# Substitutions in a minibinder against an Enterococcus CheW-like domain-containing protein

The target was a CheW-like domain-containing protein from Enterococcus.

Target sequence: MEQYVIFMSHQQLFAIRVMDVDRVIEARNFIHLPETEEHILGVYEYQESMIPIIDIRKKLFKEFSQHKDESKVIIGQWNQQLLGLFVEDIKGIYFLEETNYEQDLIRSSLKQSYIEKFLKLDNEVVMLLALDYLFDHNDLQQVSELLDAGDDNYGEING

Starting binder sequence: MIRIELEQLEEDIFRLSLEDEGRLYEAVFDEDDGSGVVLDVIYSEDEDPEPPYAAAMRRGDVFVISLFYRGRIIQVRLAPNESVVV

In silico complex, binder last:
């Protein structure tokens, strides 16, 4: 039984491993980067680096997240890259067990490659995100290259 | 300085507390129900304090405890009736 951060997006429960999370920050106005993918909300200065902030709802469901008081950014490390995930609500930290519940995947229209496995929270199913598939290595490299190329032009970003 | 304490109240009932200068948060939980714990705000000098999230699970003689507090992830191992400063 592993530890997971549970969050809400598009009225569905998702998980990421606690070991992959570095910090949770308040949702803020981000500086938009022209010519980036729509799911990239902007960049945020974190630990002397500029990291992209990605709208998870937009990436998974092609719909932008709503900015609410409950909205948060989960900053974490995937394949040794720092990313920020904009989420609509964080539910907490849980120790969860794996389950075999495939019907919610079909209902969600979510690609199966985005889901590593299913977890059980009481009577609900939680989908553990397969971040390696969701954020393709080549796509992340291109985003990093855009940030490096634009760093001289985006040196001051309001957090 | 943040002080995290695990107090045993009964055989299977524990109190998890987090004290940060000017702030105190606590939750009582059953050993078998230590996930999705939200610490109550006992007092805080903050205008709109946000309760910490936590999960605690026994592993042998200690509890493995994870907390989200003010944007930080804090992981500690505490035996019943122990505390630590982080």
């Amino acid at each position: 039984m592993e530890q997971y951060v549970i969050f809400m997006s598009h009225q569905q429960l998702f998980a990421i491993r606690v070991m992959d999370v570095d910090r949770v920050i308040e949702a803020r106005n981000f500086i938009h980067l022209p010519e980036t993918e729509e799911h990239i909300l902007g960049v945020y200065e974190y630990q002397e680096s500029m990291i992209p902030i990605i709208d998870i709802r937009k990436k998974l469901f092609k719909e932008f997240s709503q900015h609410k008081d409950e909205s948060k950014v989960i900053i974490g490390q995937w394949n040794q890259q720092l990313l920020g995930l904009f989420v609509e609500d964080i539910k907490g930290i849980y120790f969860l067990e794996e389950t075999n519940y495939e019907q919610d995947l079909i209902r969600s229209s979510l690609k199966q490659s985005y889901i590593e496995k299913f977890l059980k929270l009481d009577n609900e199913v939680v989908m553990l995100l397969a971040l390696d598939y969701l954020f393709d290595h080549n796509d992340l490299q291109q985003v990093s290259e855009l940030l490096d190329a634009g760093d001289d032009n985006y040196g001051e970003i309001n957090g | 300085m943040i002080r995290i304490e695990l107090e045993q109240l009964e055989e299977d009932i524990f109190r998890l507390s987090l004290e940060d200068e000017g702030r105190l948060y606590e939750a009582v939980f059953d050993e078998d129900d230590g996930s999705g714990v939200v610490l109550d705000v006992i007092y805080s000098e903050d205008e709109d304090p946000e309760p910490p999230y936590a999960a605690a699970m026994r592993r042998g003689d200690v509890f493995v405890i994870s907390l989200f507090y003010r944007g930080r992830i804090i992981q500690v191992r505490l035996a019943p009736n122990e505390s630590v400063v982080v």

All structures and outcomes described here are computed predictions, and none was tested experimentally.

## The binder's strand face and its surroundings

Arg59 to Phe seemed to hurt predicted binding relative to the starting design, which remained the incumbent. Arg59 had hydrogen-bonded to the backbone of target Met1, and the variant could not be placed reliably on the target. A bulky aromatic ring may have been a poor fit beside the target's N-terminus.

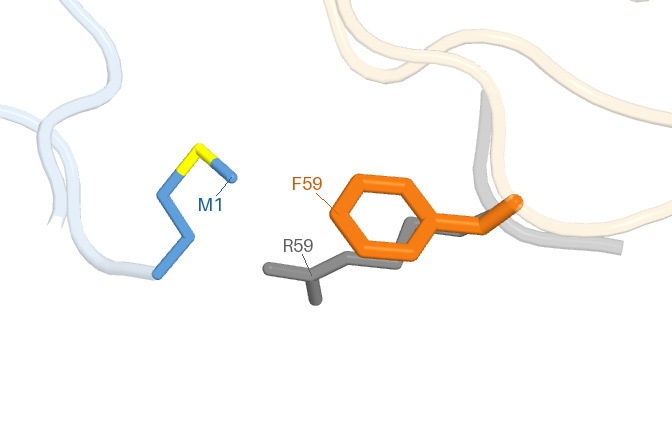
Arg59 to Phe near target Met1, overlaid on the earlier pose, with the old side chain gray, the new one orange and the target blue. Each close-up shows one of several predicted models, with close polar atoms joined by dashes; the text follows the consensus of the predictions, so the two can differ.

The Ile73 to Leu variant was predicted to perform far worse than the incumbent. Ile73, on strand 7, had rested against target Val21, and no dependable pose emerged with leucine. Because the two residues are isomers, the loss suggested that side-chain shape mattered here beyond hydrophobicity.

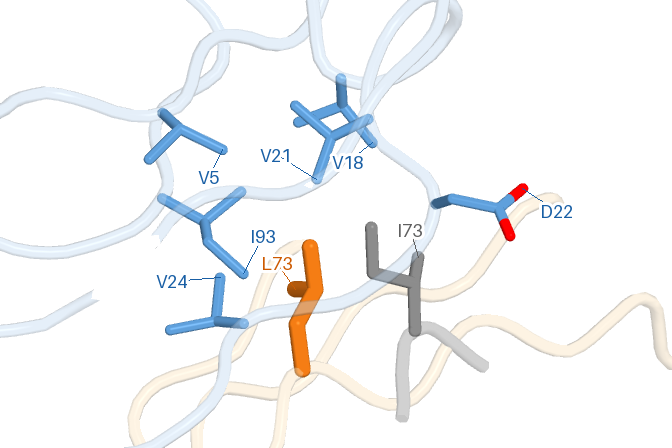
Ile73 to Leu, with target Val18, Val21 and Val24.

Tyr53 to Met with Val64 to His seemed to diminish computed affinity. Tyr53, on strand 5, had covered target Ile90 and Gly92, whereas Val64, on strand 6, had only grazed target Gln3 and Phe95. Glycine leaves backbone exposed for a flat ring to lie on, which methionine may have matched poorly. The pose was uncertain, however, and neither substitution could be blamed alone.

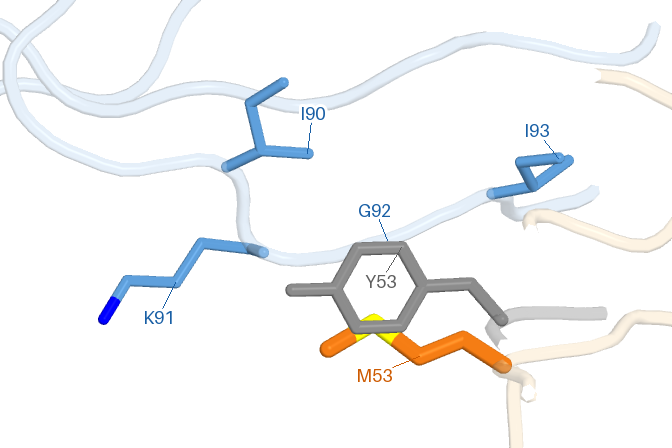
Tyr53 to Met, with target Ile90, Lys91 and Gly92.

For Gly36 to Pro with Tyr53 to Trp, the model indicated severely impaired binding. The backbone of Gly36, in a loop, had hydrogen-bonded to that of target Ile93. Proline lacks an amide hydrogen and restricts the backbone, while tryptophan might have crowded target Ile90 and Gly92. Either could explain the absence of a well-defined complex.

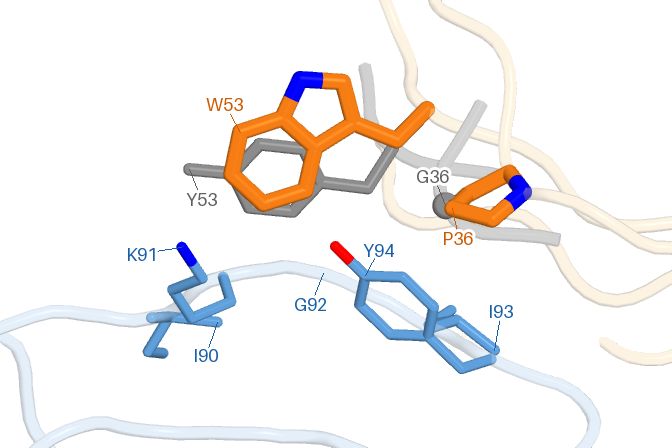
Gly36 to Pro and Tyr53 to Trp, with target Ile90 through Tyr94.

With Ser66 to Leu installed, the design was expected to be a much inferior binder. Ser66, on strand 6, had hydrogen-bonded to target Gln3 while sitting against target Ile93. The variant had no trustworthy pose, but trading a small hydroxyl for a larger hydrocarbon plausibly deprived the glutamine of a polar partner.

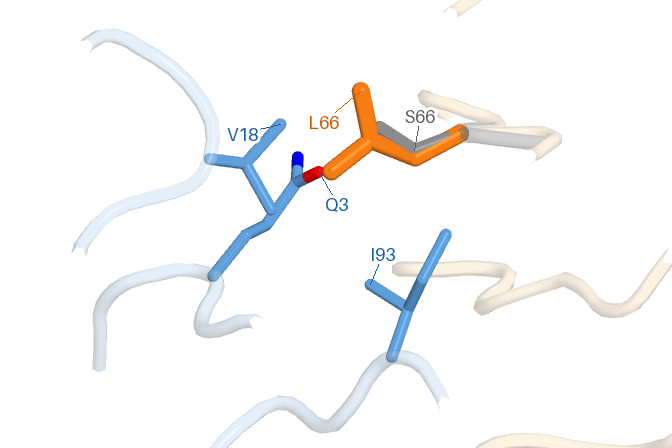
Ser66 to Leu, overlaid on the earlier pose, with target Gln3, Val18 and Ile93.

Ala55 to Ile appeared to hurt modelled binding badly. The alanine methyl, on strand 5, had nestled against target Ile93 and Phe95. The variant's placement was unresolved, perhaps because a β-branched side chain held apart two surfaces that had met closely.

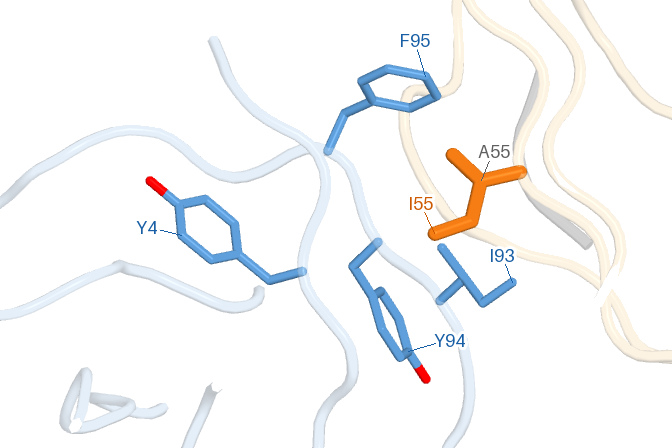
Ala55 to Ile, overlaid on the earlier pose, with target Ile93, Tyr94 and Phe95.

## The loop at binder positions 35 to 37

The Ser35 to Phe variant performed worse than the incumbent in the prediction. Ser35 had lain against target Tyr94 and hydrogen-bonded to the backbone of target Phe95. No reliable complex was obtained; the ring may have been too large and nonpolar for so close an approach to the target backbone.

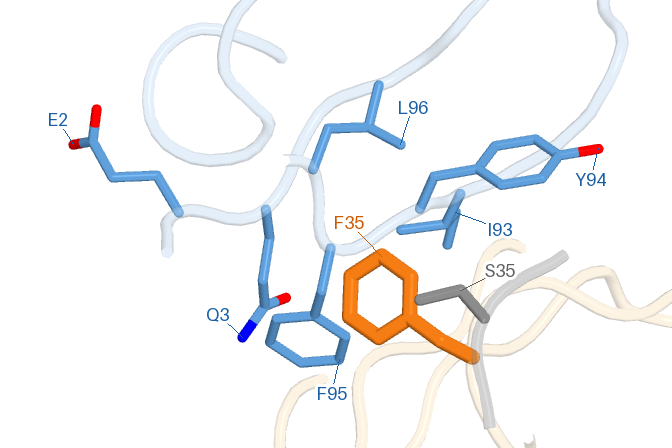
Ser35 to Phe, overlaid on the earlier pose, with target Tyr94 and Phe95.

Val37 to Leu seemed to enhance predicted affinity greatly, and this variant became the incumbent. Neither residue made a persistent contact with the target, so the contacts did not explain the gain. Leucine may have acted indirectly, by settling the loop that carried binder Ser35 and Gly36.

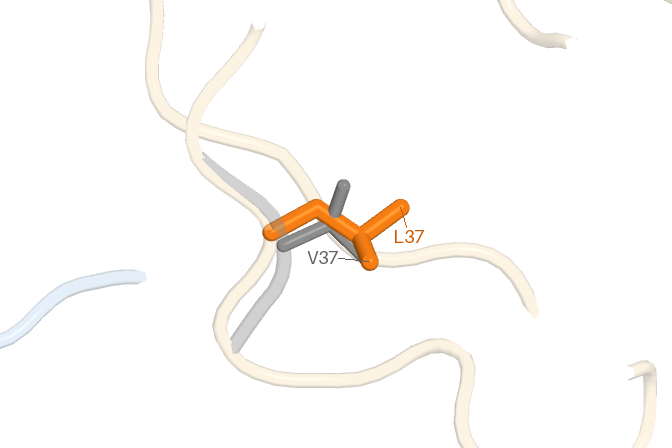
Val37 to Leu, with no target residue near enough to be drawn.

For Gly36 to Ala, made on the Leu37 background, the model returned sharply impaired binding. Gly36 had provided the backbone hydrogen bond to target Ile93, and the variant could not be positioned with confidence. That one methyl group cost so much suggested a need for glycine's small size or unusual backbone angles, consistent with the proline-containing variant.

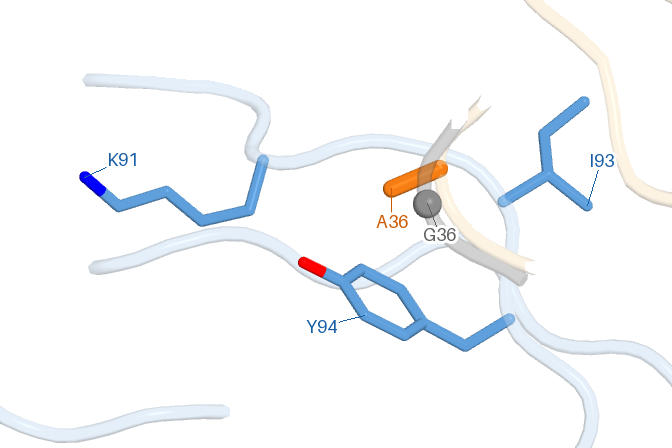
Gly36 to Ala, with target Lys91, Ile93 and Tyr94.

## Binder strands 5 and 6

With Met57 to Val in place, the design was predicted to be an inferior binder. Met57, on strand 5, had touched both Met1 and Phe95 of the target, whereas valine kept only Phe95. The shorter side chain apparently could not span the two.

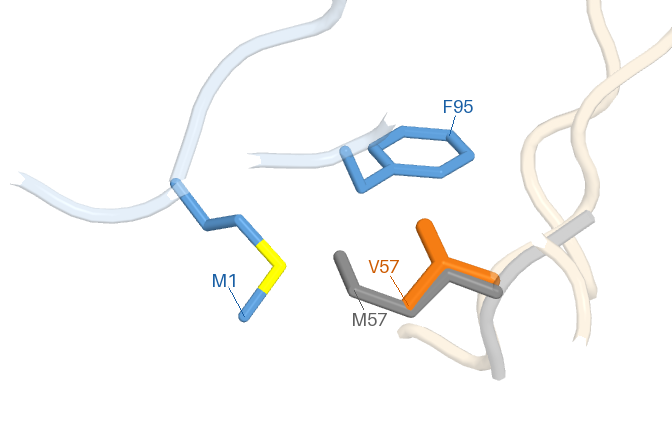
Met57 to Val, with target Met1 and Phe95.

Arg59 to Ala with Phe68 to Asp seemed to help computed binding substantially, and both entered the incumbent. Ala59 gave up the hydrogen bond to target Met1. On strand 6, Phe68 had leaned on target Val24, whereas Asp68 only brushed target Val24 and Ile93. Elsewhere, binder Ser35 gained packing with target Phe95, and binder Ala55 with target Tyr94. Removing two large side chains may have let the binder seat more closely, although neither substitution could be credited separately. The arginine's hydrogen bond was evidently dispensable in this combination.

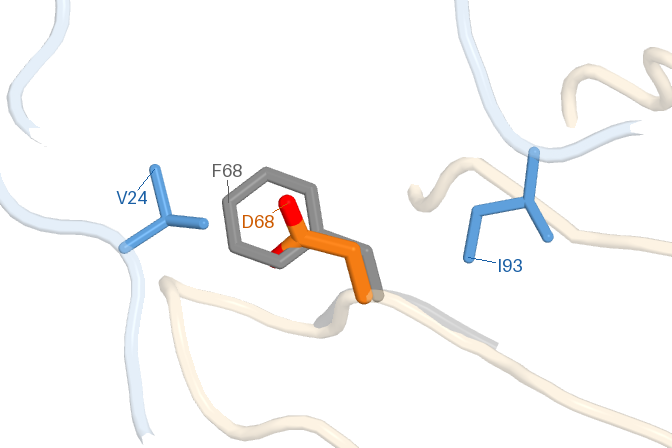
Phe68 to Asp, with target Val24 and Ile93.

The Met57 to Leu variant was modelled as performing far worse than the new incumbent. The binder adopted a different pose, in which Leu57 met target Val21 and Ile93 instead of Met1 and Phe95. Together with the valine result, this suggested that the original site favored methionine's long, flexible, unbranched chain.

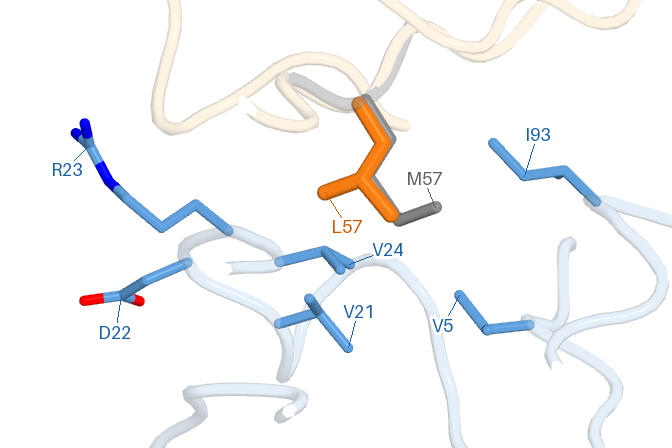
Met57 to Leu, with the old binder overlaid on the new pose, near target Val21 and Ile93.

Val64 to Leu seemed to diminish predicted affinity markedly. In the incumbent, the Val64 backbone had hydrogen-bonded to target Gln3. The pose changed here too, leaving Leu64 in only glancing contact with target Ile90 and Ile93. Compact, strand-favoring valine may have been better at holding this backbone in position.

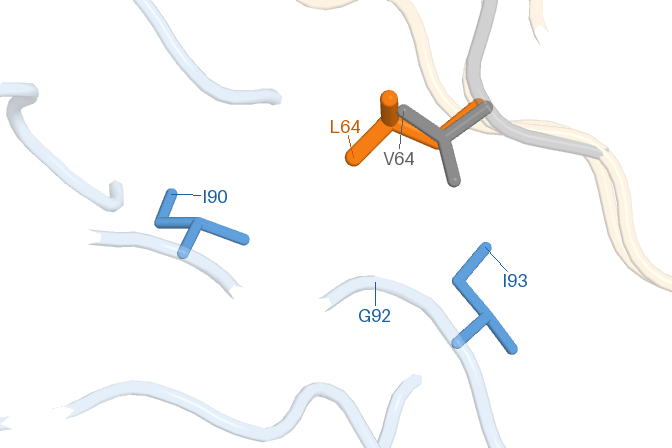
Val64 to Leu, with the old binder overlaid on the new pose, near target Ile90, Gly92 and Ile93.

For Asp68 to Leu, the model indicated improved binding, and leucine was carried forward. Where aspartate had scarcely reached target Val24 and Ile93, Leu68 fitted against target Val24 and Ile90, and binder Tyr53 gained contact with target Lys91. An aliphatic side chain probably suited this nonpolar patch better than a carboxylate, which is costly to remove from water.

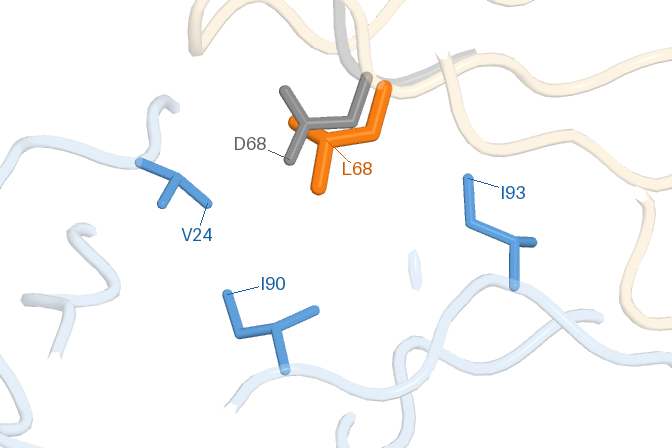
Asp68 to Leu, with target Val24, Ile90 and Ile93.

## The strands near target Gln3 and the flanking binder loops

With Ala55 to Phe and Ser66 to Tyr installed, the design was expected to be a far inferior binder. Ala55 had adjoined target Ile93, Tyr94 and Phe95, and Ser66 had engaged target Gln3 and Ile93. No credible pose was found. Two rings in place of two small side chains probably overfilled the space around target Ile93.

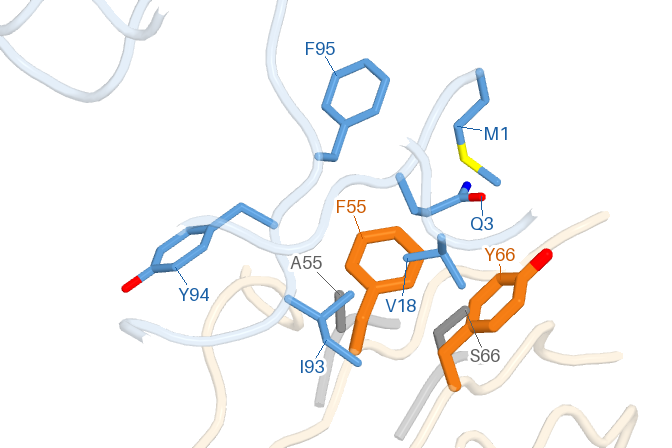
Ala55 to Phe and Ser66 to Tyr, with target Gln3, Ile93, Tyr94 and Phe95.

Val64 to Gln with Gly71 to Asn appeared to hurt modelled binding. Gln64 retained the backbone hydrogen bond to target Gln3. Asn71, in a loop, lay against target Val24 but lacked the backbone-to-backbone hydrogen bond that glycine had made there, and binder Tyr53 lost its packing with target Ile90. Altered loop geometry was a plausible cause, though the two substitutions were not separated.

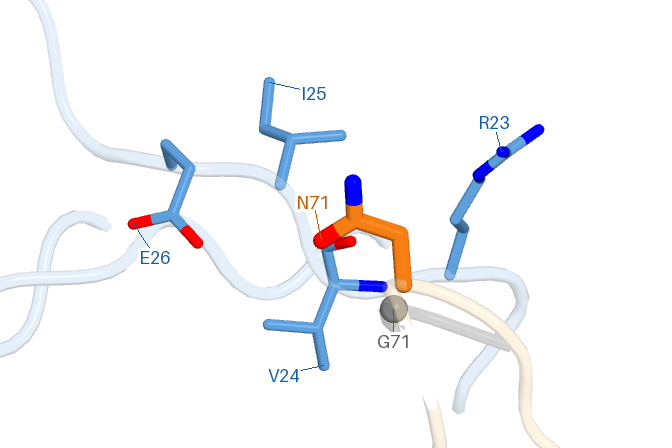
Gly71 to Asn, with target Arg23 through Glu26.

The variant combining Leu37 to Phe with Ser66 to Tyr was predicted to perform worse than the incumbent. Leu37 had by then made marginal contact with target Ile93, while Phe37 made no lasting target contact. Tyr66 spread across target Gln3, Val18, Ile93 and Phe95 without keeping serine's hydrogen bond to Gln3. Binder Val64 also lost its bond to that glutamine, and binder Gln75 its packing with target Val18. The added nonpolar contact may not have repaid these losses, although Phe37 could also have contributed.

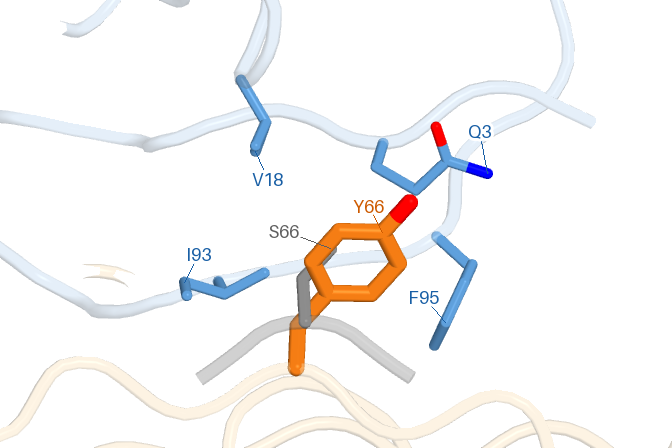
Ser66 to Tyr, with target Gln3, Val18, Ile93 and Phe95.

## The interface as a whole

The best design differed from the start by Val37 to Leu, Arg59 to Ala and Phe68 to Leu, the last by way of aspartate. It ranked far above the start in predicted binding, and its interface was modelled with confidence.

Final binder sequence: MIRIELEQLEEDIFRLSLEDEGRLYEAVFDEDDGSGLVLDVIYSEDEDPEPPYAAAMRAGDVFVISLLYRGRIIQVRLAPNESVVV

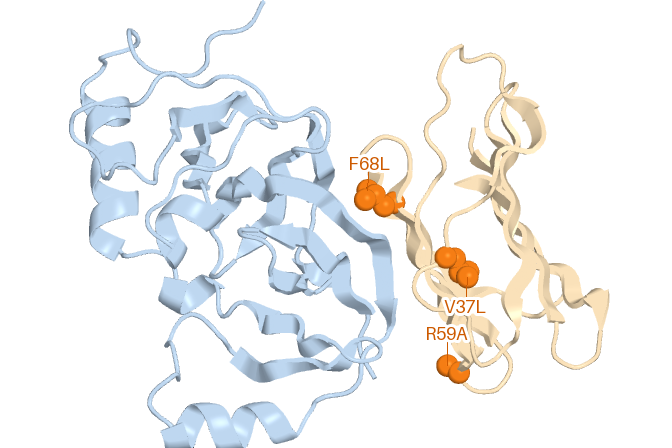
The final complex, with the target pale blue, the binder pale orange and the side chains that differ from the start as orange spheres.

The predictions favored a binder that lay close along the target strand from Ile90 to Phe95 and also reached target Gln3 and Val24. Small binder residues carried the closest approaches: Ser35, Gly36 and Gly71 hydrogen-bonded to target backbone, Ala55 fitted against the strand, and Ser66 joined the Val64 backbone in holding target Gln3.

Around these, the predictions favored packing residues of particular shapes: Tyr53 over target Ile90 to Gly92, flexible Met57 between target Met1 and Phe95, Leu68 rather than aspartate against target Val24 and Ile90, and Ile73 on target Val21. Leucine was preferred at binder position 37 despite little direct contact, and alanine sufficed at 59. The changes to avoid were enlarging the small contact residues, giving up the hydrogen bonds to target Gln3, placing phenylalanine at 59, and treating similar hydrophobic residues as interchangeable at 57, 64 or 73.